A nanobody against the Cas2 endoribonuclease

The starting design was a 118-residue nanobody, modelled against a helix and the adjoining loop and strand of the CRISPR-associated endoribonuclease Cas2 from a Leptospiraceae bacterium. All structures and binding effects here were computational estimates, and experiments would be needed to confirm them.

Target sequence: MKNLWIISYDISNPKRLRKVAKFLEGYGTRIQESVFKVYVNDRDIEKIKWELTKKIEEIDSIFYFRFCNSCAERIQNQNPKLFQFDKDLTFRIF

Starting nanobody: QVQLQESGGGLVQAGGSLRLSCAASGYTISGFIMGWYRQAPGKEREFVAAISSAGVTFYADSVKGRFTISRDNAKNTVYLQMNSLKPEDTAVYYCAAIGVEGRRRYYWGQGTQVTVSS

The predicted pose of the binder on its target:
Amino acid sequence: MKNLWIISYDISNPKRLRKVAKFLEGYGTRIQESVFKVYVNDRDIEKIKWELTKKIEEIDSIFYFRFCNSCAERIQNQNPKLFQFDKDLTFRIF
Amino acid sequence: QVQLQESGGGLVQAGGSLRLSCAASGYTISGFIMGWYRQAPGKEREFVAAISSAGVTFYADSVKGRFTISRDNAKNTVYLQMNSLKPEDTAVYYCAAIGVEGRRRYYWGQGTQVTVSS
Repeated sequence: MKNLWIISYDISNPKRLRKVAKFLEGYGTRIQESVFKVYVNDRDIEKIKWELTKKIEEIDSIFYFRFCNSCAERIQNQNPKLFQFDKDLTFRIF
Repeated sequence: QVQLQESGGGLVQAGGSLRLSCAASGYTISGFIMGWYRQAPGKEREFVAAISSAGVTFYADSVKGRFTISRDNAKNTVYLQMNSLKPEDTAVYYCAAIGVEGRRRYYWGQGTQVTVSS
């Protein structure tokens, strides 16, 4: 079963920042400068966590937020009339 | 503080087996990736095996098929079953707890010696 995960990071080194972003693009979509959404099962999120531990240093920070699917449907966009999450677009629900 | 205590090391002949244990105290391991690393004399510490909080396992290529990592969160303990041991497996084996949320942090045990004779 897949769930929405929001991955938020604070990485000071530009090279590490680029490597993390490129890795996450393989799983999901950037929604803010250092925030990705991924829609993955439990095995894949554990693999993401493991791979990210190898790409960052102790000074870097990552948080992982899991949403149940009904909770993910209730996430609000500050400007909902101008933005719609369409299932046919690469920018997925938030 | 997380304190990790390894046990089960020793001297074994090539082809033999050993089971390492790592008991944690002062904190629960349920939220950590748990791992085994090893260091041979004159070499850098290297990754051996890891197991996520959800039970997903990862292995170094050199030990795949021979070593099995497992965890028992109720006993706050992680295990490394080592089969078909080779002289190149000789090292000090270290248990690690890896915090993955917030700042990445490693907590290390004291190490246990494994010596594989030919």

Residues are numbered sequentially along each chain, without an antibody numbering scheme. The nanobody's Ile33, Phe47, Ala50 and Phe58 gathered around Trp50 on the target's helix. Its CDR2 residues Ser52, Ala54 and Val56 met the target's Glu46, while CDR3 ran from the target's Thr53 along an acidic loop to the strand at Ile62. Each candidate carried several swaps in the nanobody and was compared with the parent, the best design up to that point.

1. The first candidate swapped Phe58 to Tyr and Arg104 to Tyr, and predicted binding was far weaker. In CDR2, Phe58 had rested against the target's Lys47 and Trp50. In CDR3, Arg104 had hydrogen-bonded to the backbone of the target's Thr53 and Ile56. No reliable pose emerged, so neither the added hydroxyl nor the lost arginine could be singled out.

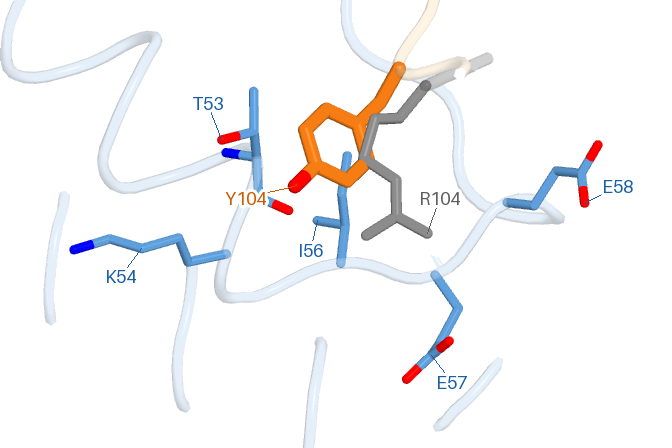
Arg104 to Tyr, overlaid on the parent's pose near target Thr53, Ile56 and Glu57, with the old side chain gray, the new one orange and the target's residues blue. These views use one predicted model apiece and draw its polar contacts as dashes; the text follows the consensus of the predictions, so the two can differ.

2. Phe32 to Leu, Ile33 to Phe, Arg104 to Leu and Tyr106 to Arg together were predicted to bind better. In CDR1, Leu32 made no lasting contact, but the larger Phe33 reached the target's Lys49 as well as Trp50. Leu104 kept the packing on target Thr53, Ile56 and Glu57 and formed a backbone hydrogen bond with Asp60. Arg106 took over hydrogen bonding to the target's Thr53 backbone, and the nanobody's Glu101 gained a salt bridge to target Lys49. The gain plausibly came from this new division of packing and polar roles. This candidate became the parent.

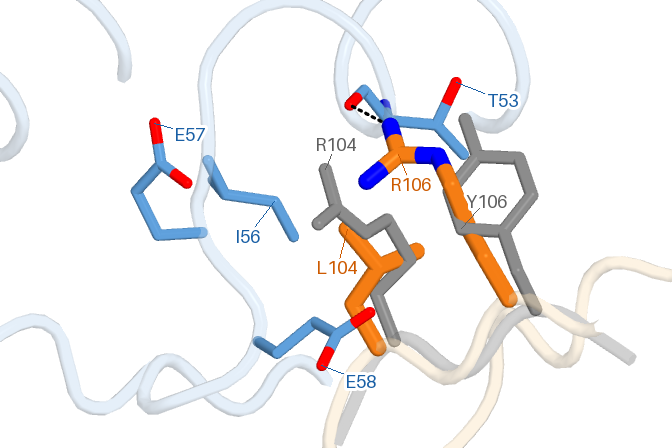
Arg104 to Leu and Tyr106 to Arg, beside target Thr53, Ile56, Glu57 and Glu58.

3. Combining Phe33 to Trp, Ser52 to Leu, Phe58 to Tyr and Leu104 to Val was predicted to be very damaging. The complex could not be placed with confidence. Leucine could not supply Ser52's hydrogen bond to target Glu46, and two enlarged rings may have crowded target Trp50, but the causes remained entangled.

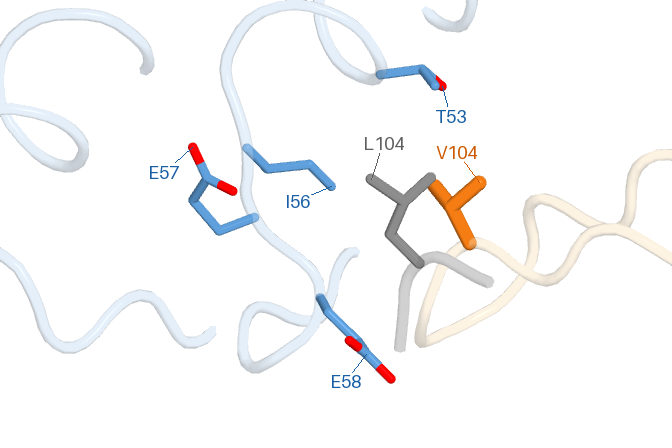
Leu104 to Val, with target Thr53, Ile56, Glu57 and Glu58.

4. With Ala54 to Tyr and Phe58 to Ala, the candidate was far inferior by the score, and its pose was uncertain. One swap put a bulky ring where a methyl group had touched target Glu46. The other removed the ring covering target Lys47 and Trp50. Either crowding or lost hydrophobic contact could have been responsible.

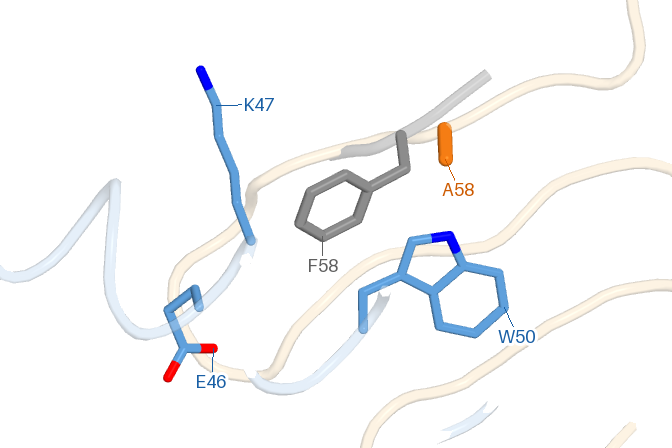
Phe58 to Ala, near target Glu46, Lys47 and Trp50.

5. Swapping Leu104 to Phe and Arg106 to Val made predicted binding much weaker. There was no dependable pose to inspect. Leu104 had lain against the target's helix end and loop, and valine had no polar side chain to replace Arg106's hydrogen bond to the target's Thr53 backbone.

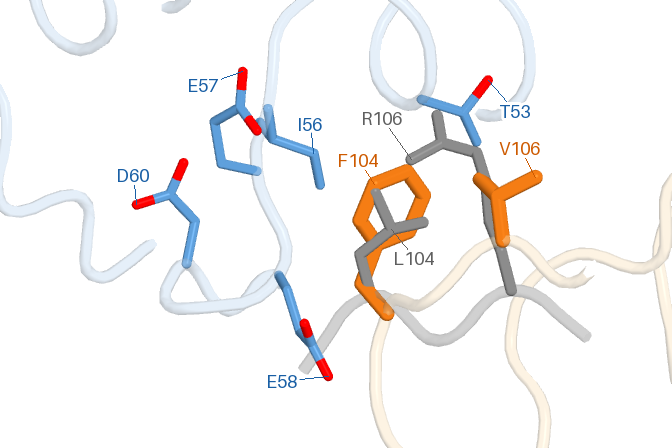
Leu104 to Phe and Arg106 to Val, by target Thr53 and the loop from Ile56 to Asp60.

6. Thr28 to Asn with Ala50 to Val was predicted to be advantageous. Position 28 in CDR1 had no lasting target contact before or after. In CDR2, Val50 touched target Trp50 as alanine had, and its extra methyl groups may have filled the space beside the indole ring more snugly. Both swaps were carried forward in the new parent.

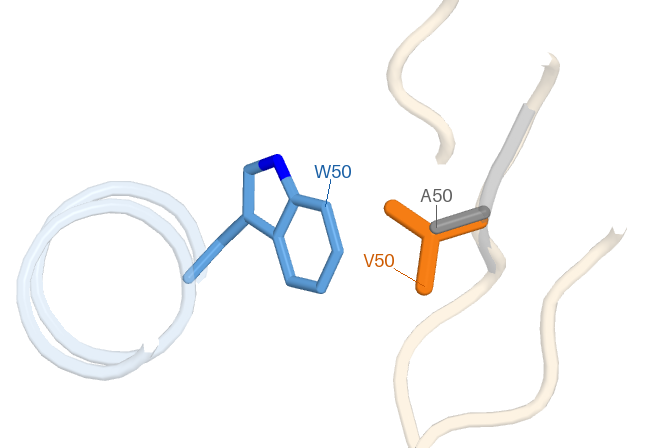
Ala50 to Val, against target Trp50.

7. Next came Val50 to Ala and Arg105 to Glu, a pair predicted to bind far worse. The model found no convincing pose. Since alanine had supported one earlier, suspicion fell on Glu105. Arg105 had no steady contact in this parent, but it had paired with target Glu58 in the starting design, and a negative charge there might have been repelled.

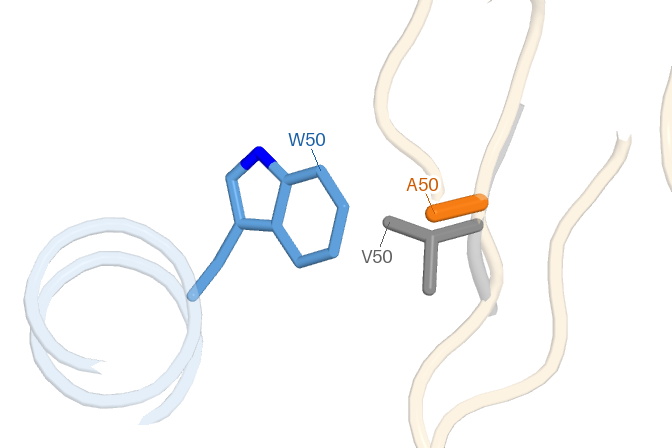
Val50 to Ala, next to target Trp50.

8. Leu104 to Phe and Arg106 to Val were tried on the updated parent, and the result was far inferior by the score. This time a pose could be read. Phe104 touched only Ile56 on the target, without the backbone bond to Asp60. Val106 made no stable contact, and the nanobody's Arg103 lost its hydrogen bond to the target's Glu58 backbone. CDR3 appeared to have loosened its hold.

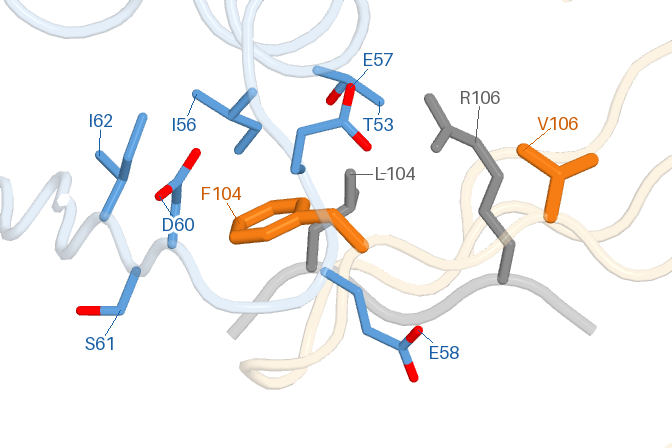
Leu104 to Phe and Arg106 to Val, with target Thr53, Ile56, Glu57, Glu58 and Asp60 to Ile62.

9. Predicted binding fell sharply with Ala54 to Ser and Arg106 to Val. Ser54 only grazed target Glu46, and Val106 only brushed target Glu58. The hydrogen bond to target Thr53 disappeared, as did the packing of the nanobody's Val100 and Leu104 on that residue, despite new contacts farther along the target. Arg106 may have helped hold CDR3 against the helix.

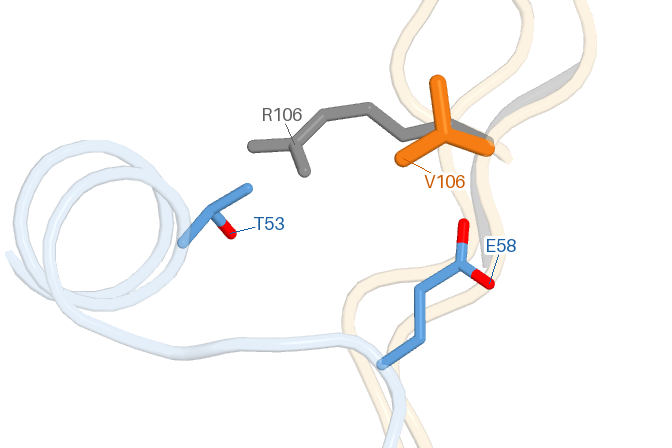
Arg106 to Val, near target Thr53 and Glu58.

10. The swaps Val56 to Leu and Ile98 to Lys were predicted to be severely damaging. Val56 had fitted against target Arg43 and Glu46, and Ile98 in CDR3 against target Trp50. Lysine would have brought a charge into that hydrophobic cluster, close to the target's own lysines, though without a trustworthy pose this remained a conjecture.

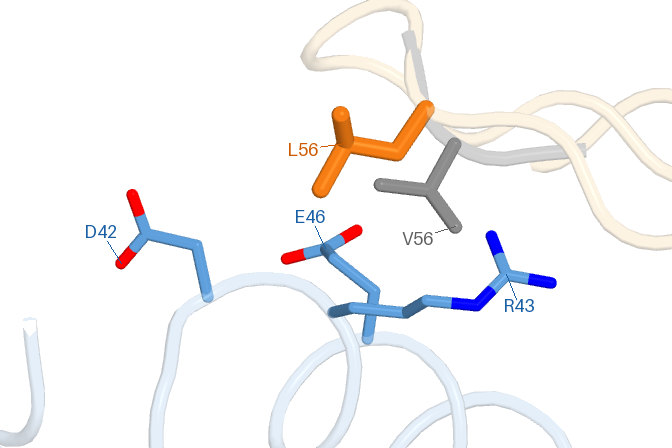
Val56 to Leu, beside target Asp42, Arg43 and Glu46.

11. Pairing Val56 to Leu with Glu101 to Tyr gave much weaker predicted binding. Leu56 still met target Arg43 and Glu46, and Tyr101 still met target Tyr64, while the nanobody's Val100 lost touch with target Thr53. Removing an acid near target Lys49 may have mattered, but the contacts did little to explain so large a drop.

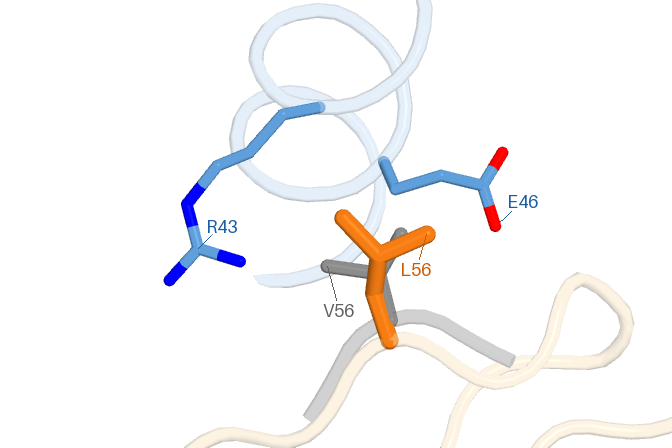
Val56 to Leu, against target Arg43 and Glu46.

12. A candidate with Asn28 to Thr, Phe33 to Ile, Val50 to Ala and Gly99 to Pro was predicted to bind much worse. Its placement was unresolved. The first three swaps restored starting residues, shrinking two side chains on target Trp50. Gly99 had made no steady contact, but proline's rigid backbone could have distorted CDR3.

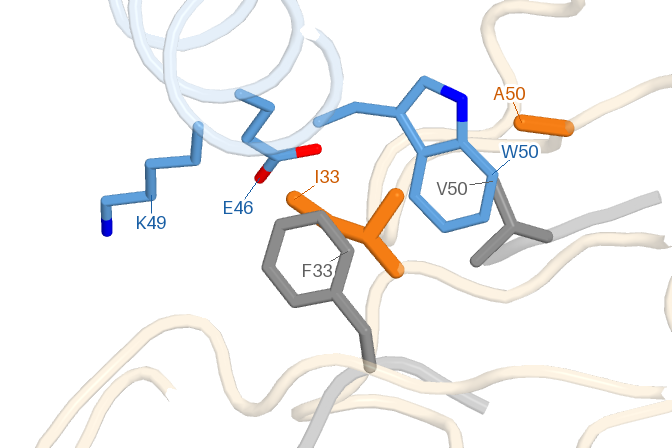
Phe33 to Ile and Val50 to Ala, with target Glu46, Lys49 and Trp50.

13. Val56 to Tyr plus Ile98 to Gln proved far inferior by the score. Tyr56 extended beyond target Arg43 and Glu46 to Asp42, while Gln98 left target Trp50 for Thr53. The nanobody's Leu104 and Arg106 lost their hydrogen bonds to target Asp60 and Thr53, respectively. Several fresh contacts formed, but apparently could not repay the losses at the tryptophan and along CDR3.

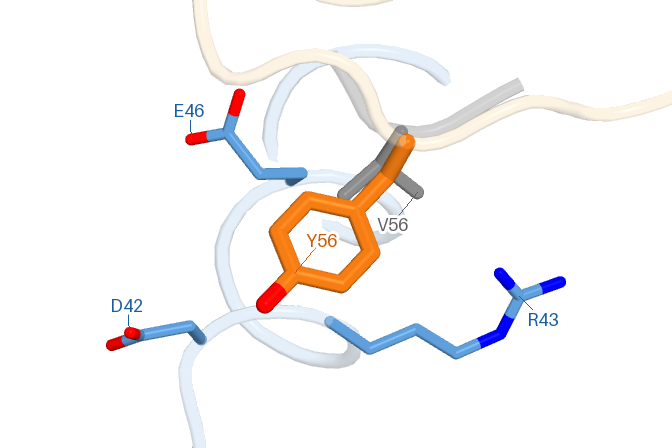
Val56 to Tyr, near target Asp42, Arg43 and Glu46.

14. When the swaps were Arg103 to Leu and Arg106 to Leu, predicted binding was greatly weakened. No credible pose remained. These arginines had hydrogen-bonded to the target's backbone at Glu58 and Thr53, respectively. Leucine side chains could offer neither those bonds nor positive charge beside the acidic loop, which probably contributed.

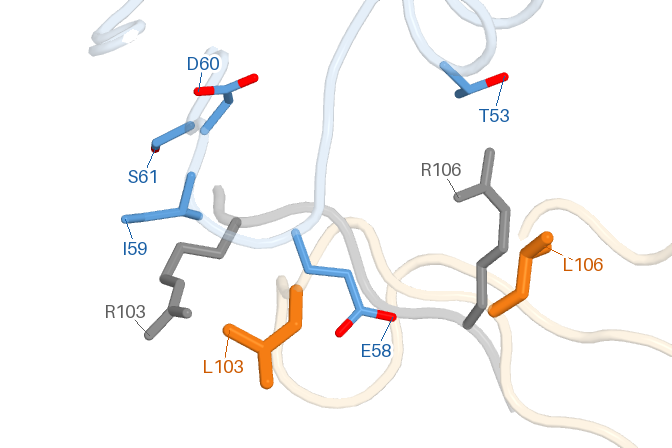
Arg103 to Leu and Arg106 to Leu, overlaid on the parent's pose by target Thr53 and Glu58 to Ser61.

15. Asn28 to Thr, Phe33 to Ile, Val50 to Ala and Leu104 to Arg, all returns to starting residues, were predicted to be highly damaging. Ile33 no longer reached target Lys49, and the nanobody's Ile98 moved off target Trp50. Arg104 recovered its hydrogen bonds to the target's backbone and made a salt bridge with Glu57, but lacked the backbone bond with Asp60. The added polar contacts seemed a poor exchange for fuller hydrophobic packing.

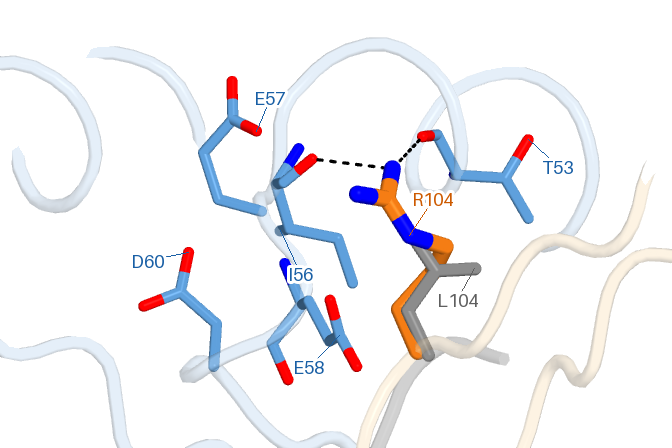
Leu104 to Arg, among target Thr53, Ile56, Glu57, Glu58 and Asp60.

16. The candidate carrying Phe33 to Pro and Ser53 to Gly was predicted to bind far worse, and could not be docked reliably. In CDR2, Ser53 had only skimmed target Glu46, whereas Phe33 had covered target Lys49 and Trp50. Losing that ring seemed the likelier cause, although both swaps also altered backbone flexibility.

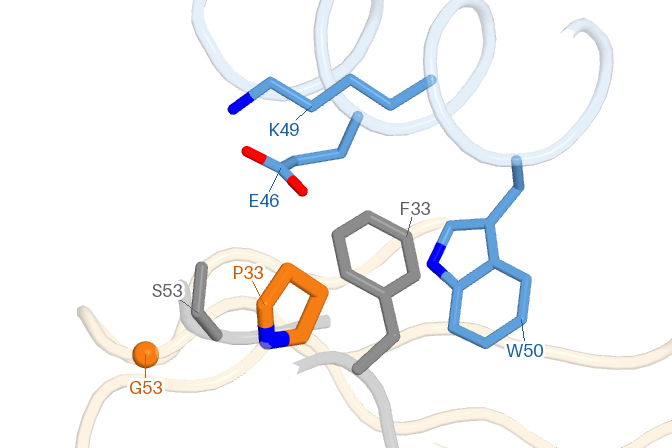
Phe33 to Pro and Ser53 to Gly, near target Glu46, Lys49 and Trp50.

17. Val56 to Ala and Gly102 to Leu left the design far inferior by the score. The shorter Ala56 kept target Glu46 but lost Arg43. Leu102 preserved glycine's backbone pairing with target Ile62 and added packing on Phe63, yet the nanobody's Leu104 lost its backbone bond with target Asp60. A side chain at 102 may have pushed this stretch of CDR3 out of alignment.

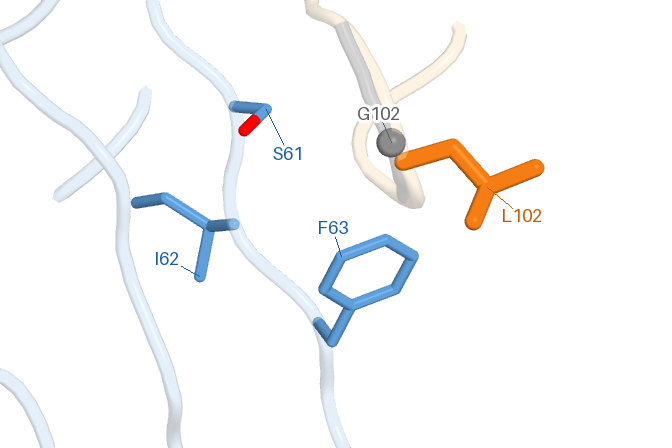
Gly102 to Leu, along target Ser61, Ile62 and Phe63.

18. With Ser52 to Thr and Gly102 to Asn, predicted binding was weaker. Thr52 retained the hydrogen bond to target Glu46. Asn102 kept the pairing with target Ile62, touched Phe63 and hydrogen-bonded to Ser61. Again, however, the bond between Leu104 and target Asp60 vanished. Seeing this with both a polar and a nonpolar replacement suggested that glycine's small size or flexibility mattered.

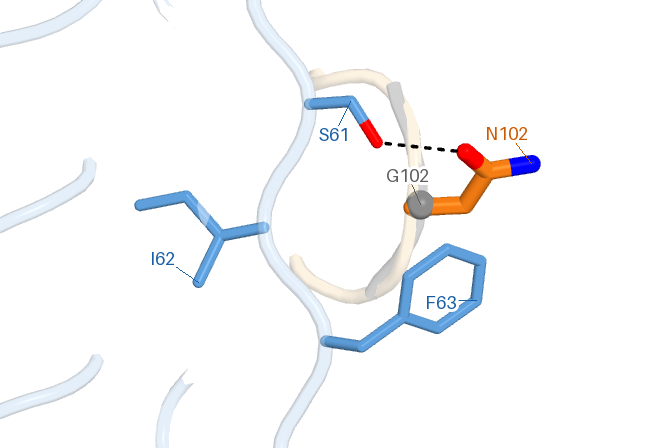
Gly102 to Asn, along target Ser61, Ile62 and Phe63.

19. Gly99 to Arg together with Leu104 to Phe made predicted binding stronger. Arg99 had no steady contact, though its charge may have complemented the acidic target loop. Phe104 kept leucine's packing on target Thr53, Ile56 and Glu57, reached Glu58 too, and preserved the backbone bond with Asp60. The nanobody's Arg105 and Arg106 gained hydrogen bonds to target Glu58. Phe104 had fared badly alongside Val106, so its value probably depended on its neighbors. Both swaps were kept.

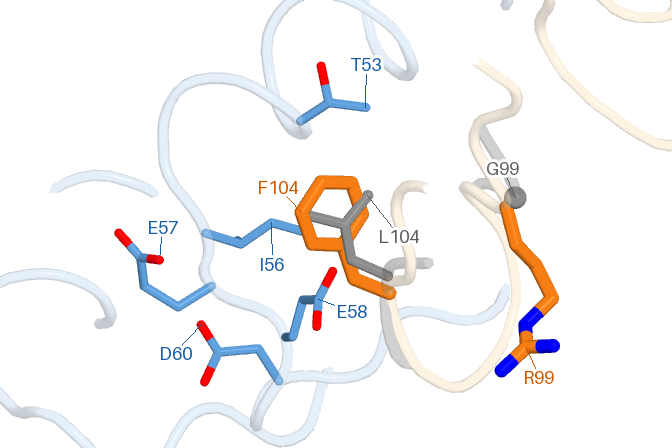
Leu104 to Phe and Gly99 to Arg, with target Thr53, Ile56, Glu57, Glu58 and Asp60.

That last candidate was the best overall, with a confidently modelled interface and far stronger predicted binding than the start. It had acquired Asn28, Leu32, Phe33, Val50, Arg99, Phe104 and Arg106.

Final nanobody: QVQLQESGGGLVQAGGSLRLSCAASGYNISGLFMGWYRQAPGKEREFVAVISSAGVTFYADSVKGRFTISRDNAKNTVYLQMNSLKPEDTAVYYCAAIRVEGRFRRYWGQGTQVTVSS

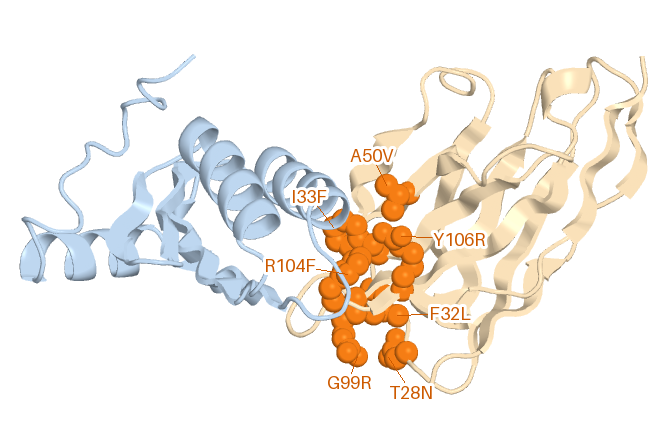
The final complex, with the target pale blue, the nanobody pale orange and side chains differing from the start as orange spheres.

No swap was tested alone, so the preferences were inferred from combinations. Above all, the predictions favored a hydrophobic cradle for the target's Trp50, built from the nanobody's Phe33, Phe47, Val50, Phe58 and Ile98. Beside target Glu46 they favored compact side chains: Ser52 with its hydroxyl, Ala54, and Val56, which also reached target Arg43.

In CDR3, they favored an acid at 101 for target Lys49, glycine at 102 for backbone pairing with target Ile62, and a hydrophobic leucine or phenylalanine at 104 against target Thr53, Ile56 and Glu57. Arginines at 103, 105 and 106 appeared to suit the acidic loop, although their individual bonds shifted between designs.

The predictions disfavored combinations that thinned the Trp50 cradle or made it more polar, resized Val56, added a side chain at 102, introduced proline at 33 or 99, or replaced those arginines with hydrophobic or acidic residues. Extra contacts were generally not favored when they came at the expense of the tryptophan packing or CDR3's backbone hydrogen bonds.